The target is a DUF4258 domain-containing protein from the Microgenomates group, or possibly one domain of it.

Target sequence: MPRYVYTLHAQLKLKKESAAKLGINKIKIEKIIQYPEALDESEKPVIIAIGKLTETLSLNVPYRKVKDKVRIITFYPARRGRYESKILSGR

Starting antibody Fv: VH: QVQLVESGPALVKPTQTLTLTCSFSGFSLDDDEFIASWIRQPPGKALEWLALITVDDDKYYSSSLKTRLTISKDTSKSQVVLTMTNMDPVDTATYYCARLHMIEGKFIIFILLWGRGTLVTVSS VL: QPVLTQPPSASGTPGQRVTISCSGSSSNIGSNDVSWYQQVPGTAPKLLIYGNSNRHSGVPDRFSGSKSATSASLAISGLQSEDEADYYCAALDLGGGFDYVFGGGTKLTVL

Predicted structure:
Amino acid sequence: MPRYVYTLHAQLKLKKESAAKLGINKIKIEKIIQYPEALDESEKPVIIAIGKLTETLSLNVPYRKVKDKVRIITFYPARRGRYESKILSGR
Amino acid sequence: QVQLVESGPALVKPTQTLTLTCSFSGFSLDDDEFIASWIRQPPGKALEWLALITVDDDKYYSSSLKTRLTISKDTSKSQVVLTMTNMDPVDTATYYCARLHMIEGKFIIFILLWGRGTLVTVSS
Amino acid sequence: QPVLTQPPSASGTPGQRVTISCSGSSSNIGSNDVSWYQQVPGTAPKLLIYGNSNRHSGVPDRFSGSKSATSASLAISGLQSEDEADYYCAALDLGGGFDYVFGGGTKLTVL
Repeated sequence: MPRYVYTLHAQLKLKKESAAKLGINKIKIEKIIQYPEALDESEKPVIIAIGKLTETLSLNVPYRKVKDKVRIITFYPARRGRYESKILSGR
Repeated sequence: QVQLVESGPALVKPTQTLTLTCSFSGFSLDDDEFIASWIRQPPGKALEWLALITVDDDKYYSSSLKTRLTISKDTSKSQVVLTMTNMDPVDTATYYCARLHMIEGKFIIFILLWGRGTLVTVSS
Repeated sequence: QPVLTQPPSASGTPGQRVTISCSGSSSNIGSNDVSWYQQVPGTAPKLLIYGNSNRHSGVPDRFSGSKSATSASLAISGLQSEDEADYYCAALDLGGGFDYVFGGGTKLTVL
């Protein structure tokens, strides 16, 4: 398994009550990177992994690979229906 | 070998803007573990944290001083710069550049290395 | 003004054990790790303890740190004359944003 490393910004976001309310934790973030519903690779070396957060929300996880590490830059929710439509069409 | 050297010493008049530069050697500012910070210490008084900047260009400022502070980095020059506006005699202190470390996989953060410090005197 | 409270001074004789307390709140020590710094007069501080109890490389094992609830303690056993210095605790405080906060410092005198 790769080593997951979080930026200071990402770690501070994980400590916020809003992250807990949405069920966002390291396990969820790392699962989305491992098994994404979609990837946005348009701004390499940064890749955005996209996966389900709730029935109405996706979680976007910008990350990059540095040697044997996966560096999680940040994460943010987005509306699920809009992102699914765009991603499926780009496949 | 990692070294941190602050610019100065400096004599500044009240209301002027202070600019301090920290030069790093033996370490790359592009390192994904890079975190630099500034701390000050008035003569005979306690340490006070001012600001920090990460490799990702994330910036954090002391809540009490944030409207007066700007931190930036120049990777090509291996330098970190602090700007502090509207200086006052109470801001007379030794200013330290520092390198922080955050433990991989845990949220543990601390000052790993300190510069030698530079005296900033604010007087008319 | 320092956010963390330390006694302003402490003293001991060579060979004794001394402890230095550091008192904070739930937004700093209660939620985040404590580090300790030693400052010999006229010099920059240096790291002693990080993550509550881990000694930095080169720090003698007679230095130890601990944390309980919102308080931390630095203990120095086998006190030596070179231990005479100022000691600062520090922790992250996330209660009002992001602040790295220090104690007021403790001047240790070796008698």

The site combines helical residues L8, H9, Q11, L12, K15 and K26, strand residues R3 to Y6, V66, K69 and R71, and loop residue T7. Binder residues carry VH or VL, numbered sequentially along each chain; unprefixed residues are the target's. Every structure and outcome here is computed, and none is measured. Each variant is built on and compared with the incumbent, the best design so far.

Problem. In CDR-H1, VH E33 grazes K69, and in CDR-H2, VH T54 packs against L8. What does VH E33->Y / VH T54->L do?

Solution. Predicted affinity is far lower, and no reliable pose emerges. Losing an acid near a lysine or crowding L8 could be responsible.

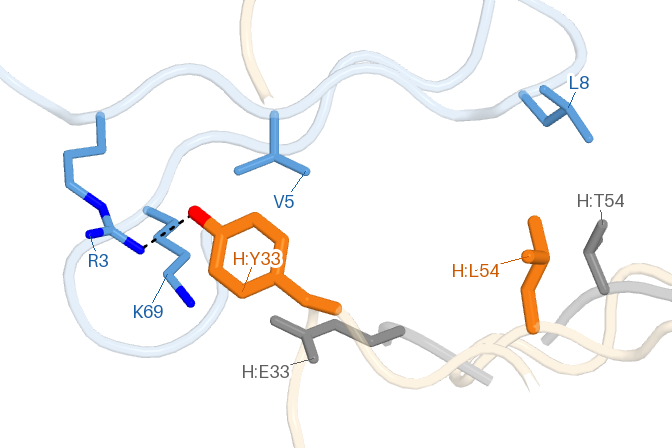
VH E33->Y / VH T54->L near R3, V5, L8 and K69, with old side chains gray, new ones orange and target residues blue. Only one of the repeated predictions is pictured each time, with dashes for its possible hydrogen bonds; the description keeps to bonds found in a majority of the models.

Problem. VH D32 forms a salt bridge with K69 and meets R71 through packing and a backbone hydrogen bond. VL L94, in CDR-L3, lies against L12 and K15. How does VH D32->N / VL L94->W fare?

Solution. It has lower predicted affinity. The tryptophan extends to K16 and VH Y60 gains a hydrogen bond to H9, but the asparagine makes no lasting contact and VL F98 leaves L8. The added packing probably cannot repay the lost charge pair.

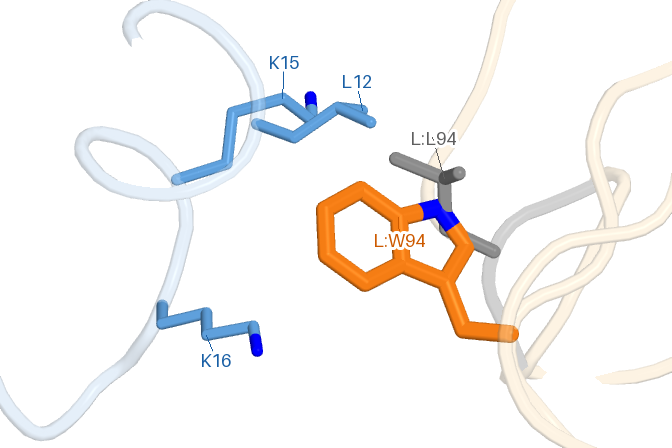
VL L94->W with L12, K15 and K16.

Problem. VH D56, in CDR-H2, touches T7 and pairs with R71. VH E104, in CDR-H3, touches V5 and pairs with R3. What follows from VH D56->T / VH E104->T?

Solution. Predicted affinity is higher, and this variant becomes the incumbent. Both salt bridges go, as does the backbone hydrogen bond from VH D32 to R71. Yet VH T56 packs on R71, VH T104 stays on V5, and VH G105 gains a backbone hydrogen bond to K26. A shorter residue at VH 104 may seat the loop better, though neither substitution is tested alone.

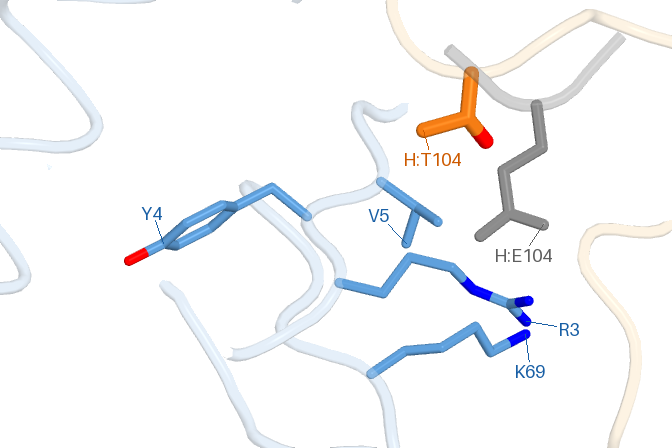
VH E104->T with R3, Y4, V5 and K69.

Problem. In CDR-H3, VH G105 has that bond to K26, while VH F107 covers L8, Q11, L12 and K15. What comes of VH G105->W / VH F107->S?

Solution. The complex cannot be placed with confidence, and predicted affinity is much lower. Serine likely leaves the helix's hydrophobic face uncovered, and tryptophan may fit the loop poorly.

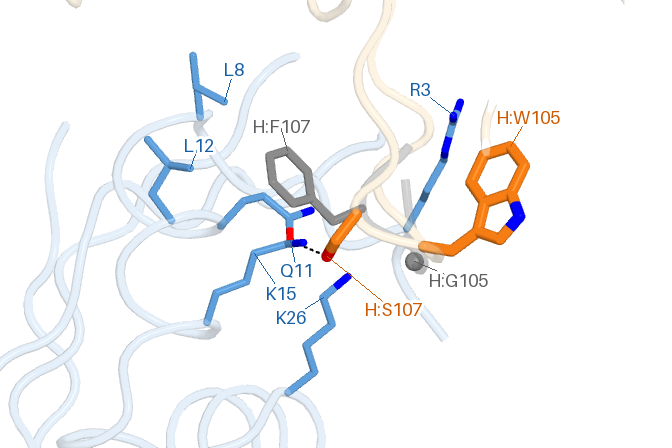
VH G105->W / VH F107->S with R3, L8, Q11, L12, K15 and K26.

Problem. VH Y60, in CDR-H2, rests on L8 and L12, and VH K106, in CDR-H3, brushes K26. What is the effect of VH Y60->Q / VH K106->A?

Solution. The result is lower predicted affinity. VH T104 picks up Y6, but the glutamine only skims the leucines and the alanine has no stable partner. A flexible polar side chain is probably a poor replacement for a ring against leucines.

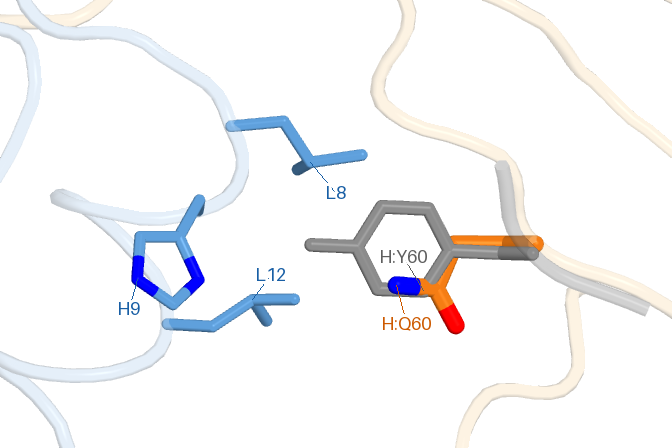
VH Y60->Q with L8, H9 and L12.

Problem. VH V55, in CDR-H2, hardly reaches R71, and VH F107 spans L8, Q11, L12 and K15. Where does VH V55->Y / VH F107->L land?

Solution. Its predicted affinity is far lower. The tyrosine packs on R71 and VH D32 regains its salt bridge to K69, but the leucine holds only L12 and K15. Giving up L8 and Q11 suggests that VH 107 needs breadth as well as hydrophobicity.

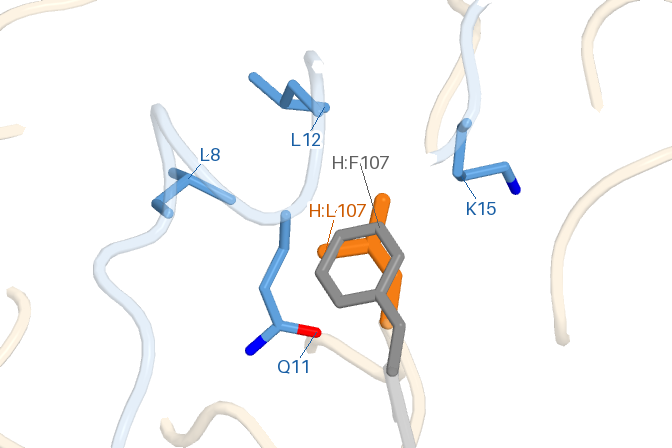
VH F107->L with L8, Q11, L12 and K15.

Problem. VH Y60 and VH F107 both press on L8 and L12. What happens with VH Y60->I / VH F107->M?

Solution. Predicted affinity is much lower, with no trustworthy pose. Both replacements are hydrophobic, so the flat shape of one or both rings seems to matter.

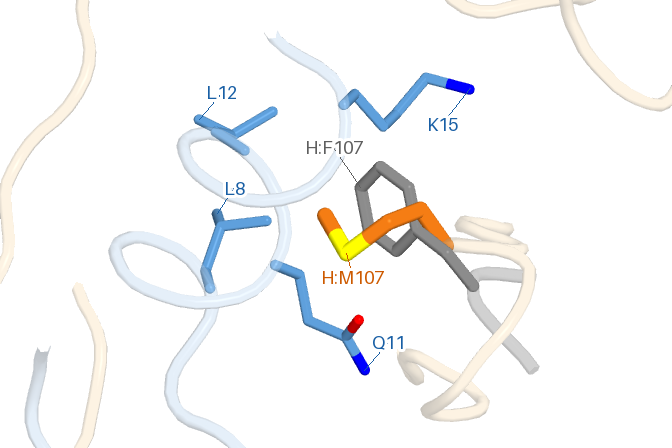
VH F107->M overlaid on the incumbent's pose, with L8, Q11, L12 and K15.

Problem. VH G105 bonds to K26 through the backbone, and VL L92, in CDR-L3, just reaches L12. How does VH G105->L / VL L92->K compare?

Solution. It is far lower in predicted affinity and finds no dependable pose. A greasy side chain near K26 and an added positive charge facing a basic site are both plausible liabilities.

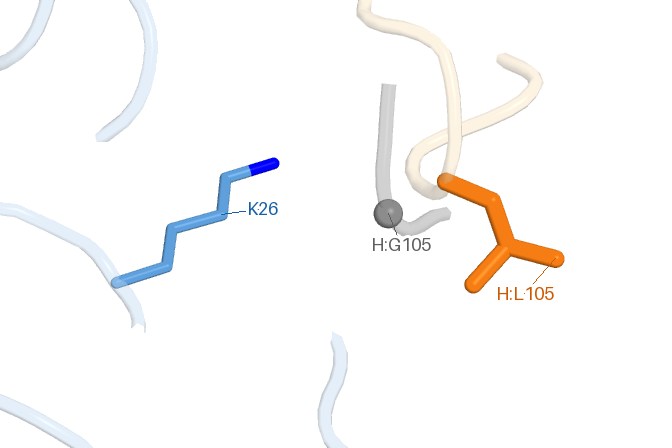
VH G105->L overlaid on the incumbent's pose, with K26.

Problem. In the incumbent, VH D31 of CDR-H1 packs and forms a salt bridge with K67. VH D58 of CDR-H2 grazes T7 and H9. What does VH D31->S / VH D58->N bring?

Solution. It brings much lower predicted affinity. The serine loses K67 and only brushes R71, while the asparagine remains marginally on H9. Removing two acids probably weakens attraction to this basic surface.

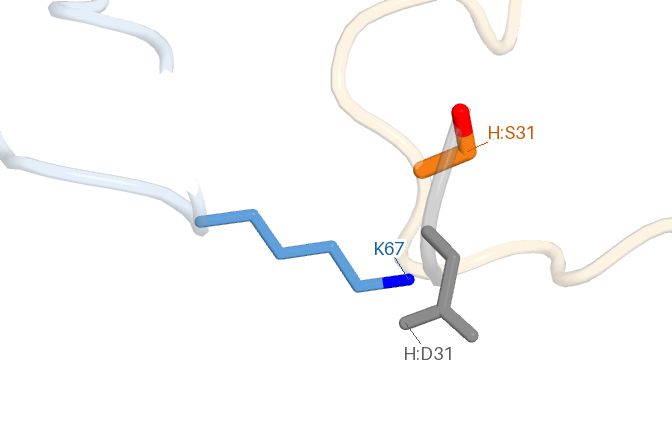
VH D31->S with K67.

Problem. VH D58 sits lightly by T7 and H9, and VH F107 lies across the helix from L8 to K15. What about VH D58->K / VH F107->H?

Solution. No convincing pose forms, and predicted affinity is far lower. The charge reversal may repel the target, and histidine's smaller, polar ring may suit the leucines poorly.

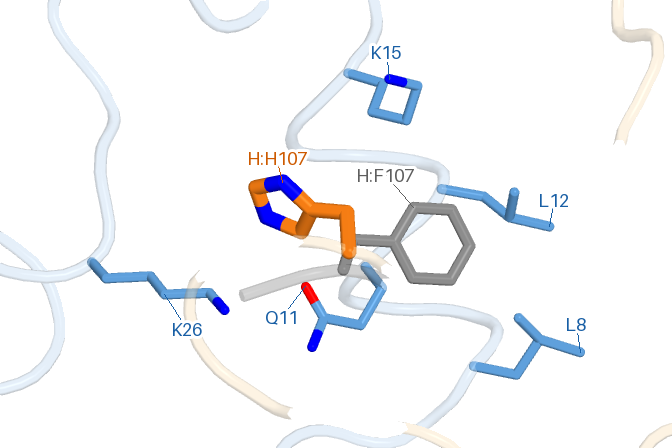
VH F107->H overlaid on the incumbent's pose, with L8, Q11, L12, K15 and K26.

Problem. VL N32, in CDR-L1, hydrogen-bonds to K15, and VL L92 grazes L12. How does VL N32->W / VL L92->V perform?

Solution. Predicted affinity comes out much lower. The tryptophan trades K15 for L12, and the valine has no consistent contact. VH T104 and VH G105 gain hydrogen bonds to Y6 and Q11 respectively, but VH F107 loses L8 and L12, and VL L94 loses L12. The bulky ring appears to displace the existing packing.

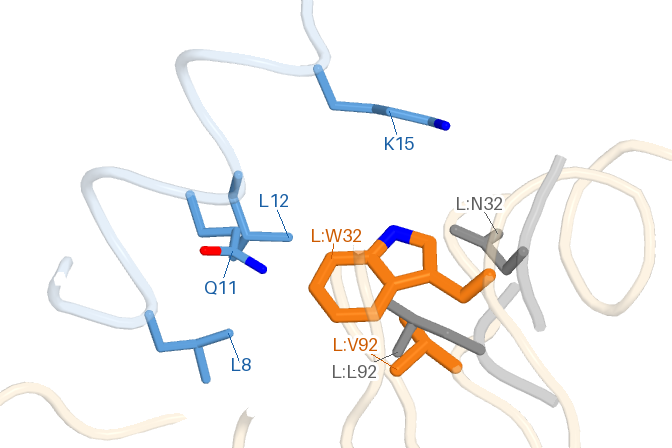
VL N32->W / VL L92->V with L8, Q11, L12 and K15.

Problem. VH T104 rests on V5, and VL N32 bonds to K15. What results from VH T104->K / VL N32->G?

Solution. This variant has far lower predicted affinity and an uncertain pose. Lysine likely brings an unwelcome charge near R3, while glycine has no side chain to offer K15.

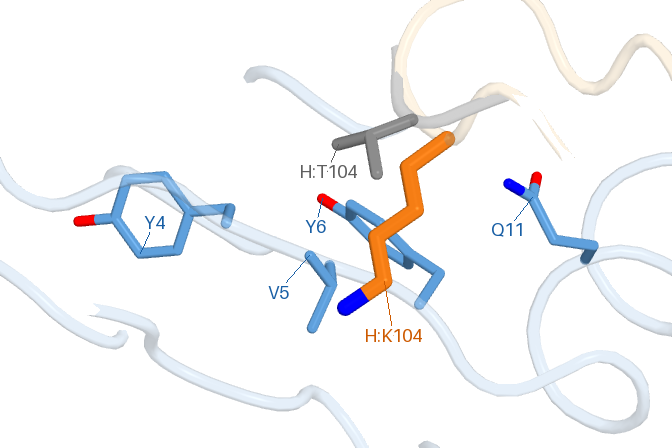
VH T104->K overlaid on the incumbent's pose, with Y4, V5, Y6 and Q11.

Problem. VH Y60 and VH F107 share L8 and L12, the latter also reaching Q11 and K15. What does VH Y60->F / VH F107->H do?

Solution. Although both positions keep a ring, predicted affinity is much lower and no pose is credible. Histidine is the likelier cause, since the other variant carrying it fares similarly, but the tyrosine's hydroxyl could also matter.

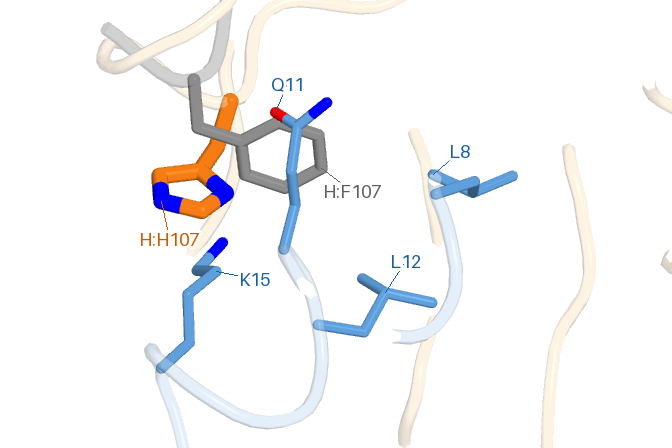
VH F107->H with L8, Q11, L12 and K15.

Problem. VH T54 contacts L8, and VH T56 contacts R71. How does VH T54->W / VH T56->D turn out?

Solution. The pose is unresolved and predicted affinity far lower. The starting design accommodates aspartate at VH 56, so suspicion falls on tryptophan crowding L8, as leucine may at the same position.

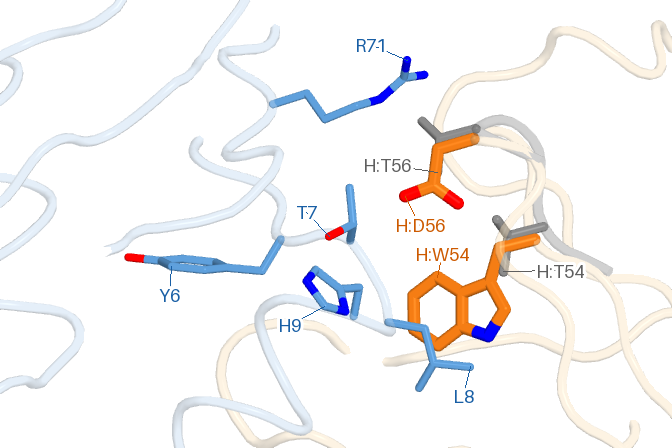
VH T54->W / VH T56->D overlaid on the incumbent's pose, with Y6, T7, L8, H9 and R71.

Problem. VH T56 packs on R71, and VH G105 has its backbone bond to K26. What is the outcome of VH T56->D / VH G105->E?

Solution. Predicted affinity is higher, making this the new incumbent. VH D56 pairs with R71 again, and VH E105 forms a salt bridge with R3 while keeping the K26 bond. VH D32 recovers its salt bridge to K69 and backbone bond to R71. Charge complementarity probably explains the gain, though the credit cannot be divided. Evidently VH 105 has room for a side chain, so the trouble with tryptophan and leucine may lie in their chemistry or their companion substitutions.

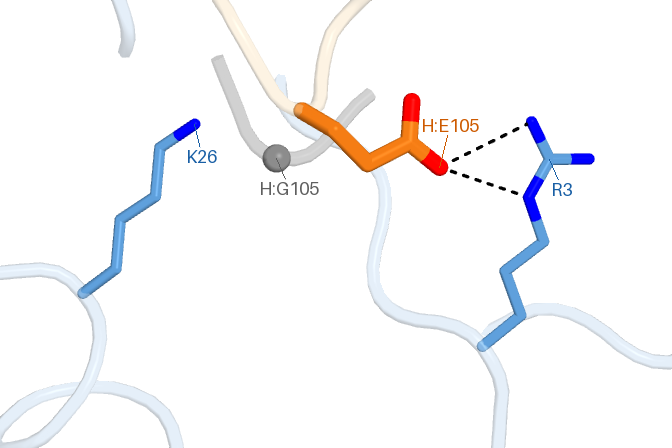
VH G105->E with R3 and K26.

This incumbent is the best design overall: VH: QVQLVESGPALVKPTQTLTLTCSFSGFSLDDDEFIASWIRQPPGKALEWLALITVDDDKYYSSSLKTRLTISKDTSKSQVVLTMTNMDPVDTATYYCARLHMITEKFIIFILLWGRGTLVTVSS VL: QPVLTQPPSASGTPGQRVTISCSGSSSNIGSNDVSWYQQVPGTAPKLLIYGNSNRHSGVPDRFSGSKSATSASLAISGLQSEDEADYYCAALDLGGGFDYVFGGGTKLTVL

It differs from the start only by VH E104->T / VH G105->E, which moves the acid that meets R3 one position along. Its predicted affinity is higher than the start's, and its modelled interface is moderately confident.

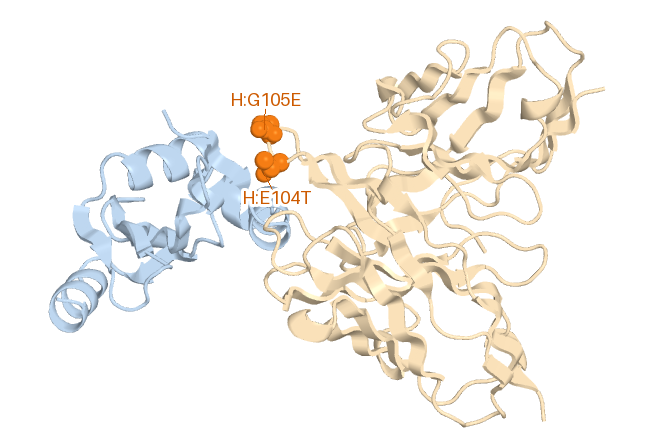
The final complex, target pale blue and binder pale orange, with side chains that differ from the start as orange spheres.

The predictions favor a binder that covers the L8 and L12 face with phenylalanine at VH 107 and tyrosine at VH 60, supported by hydrophobic VH M102, VH I109, VL L94 and VL F98. Around this core they favor acids facing the basic residues: VH D32 and VH E33 at K69, VH D56 at R71 and VH E105 at R3, with VH D31 and VH D58 retained. Compact polar residues complete the fit: VH T54 beside L8, VH T104 against V5 and the Y6 backbone, and VL N32 at K15.

They disfavor replacing either central ring, adding bulk at VH 54 or VL 32, placing hydrophobic residues at VH 105, introducing lysines, and neutralizing the CDR-H1 acids. Because every variant pairs two substitutions, each preference for a single position remains an inference.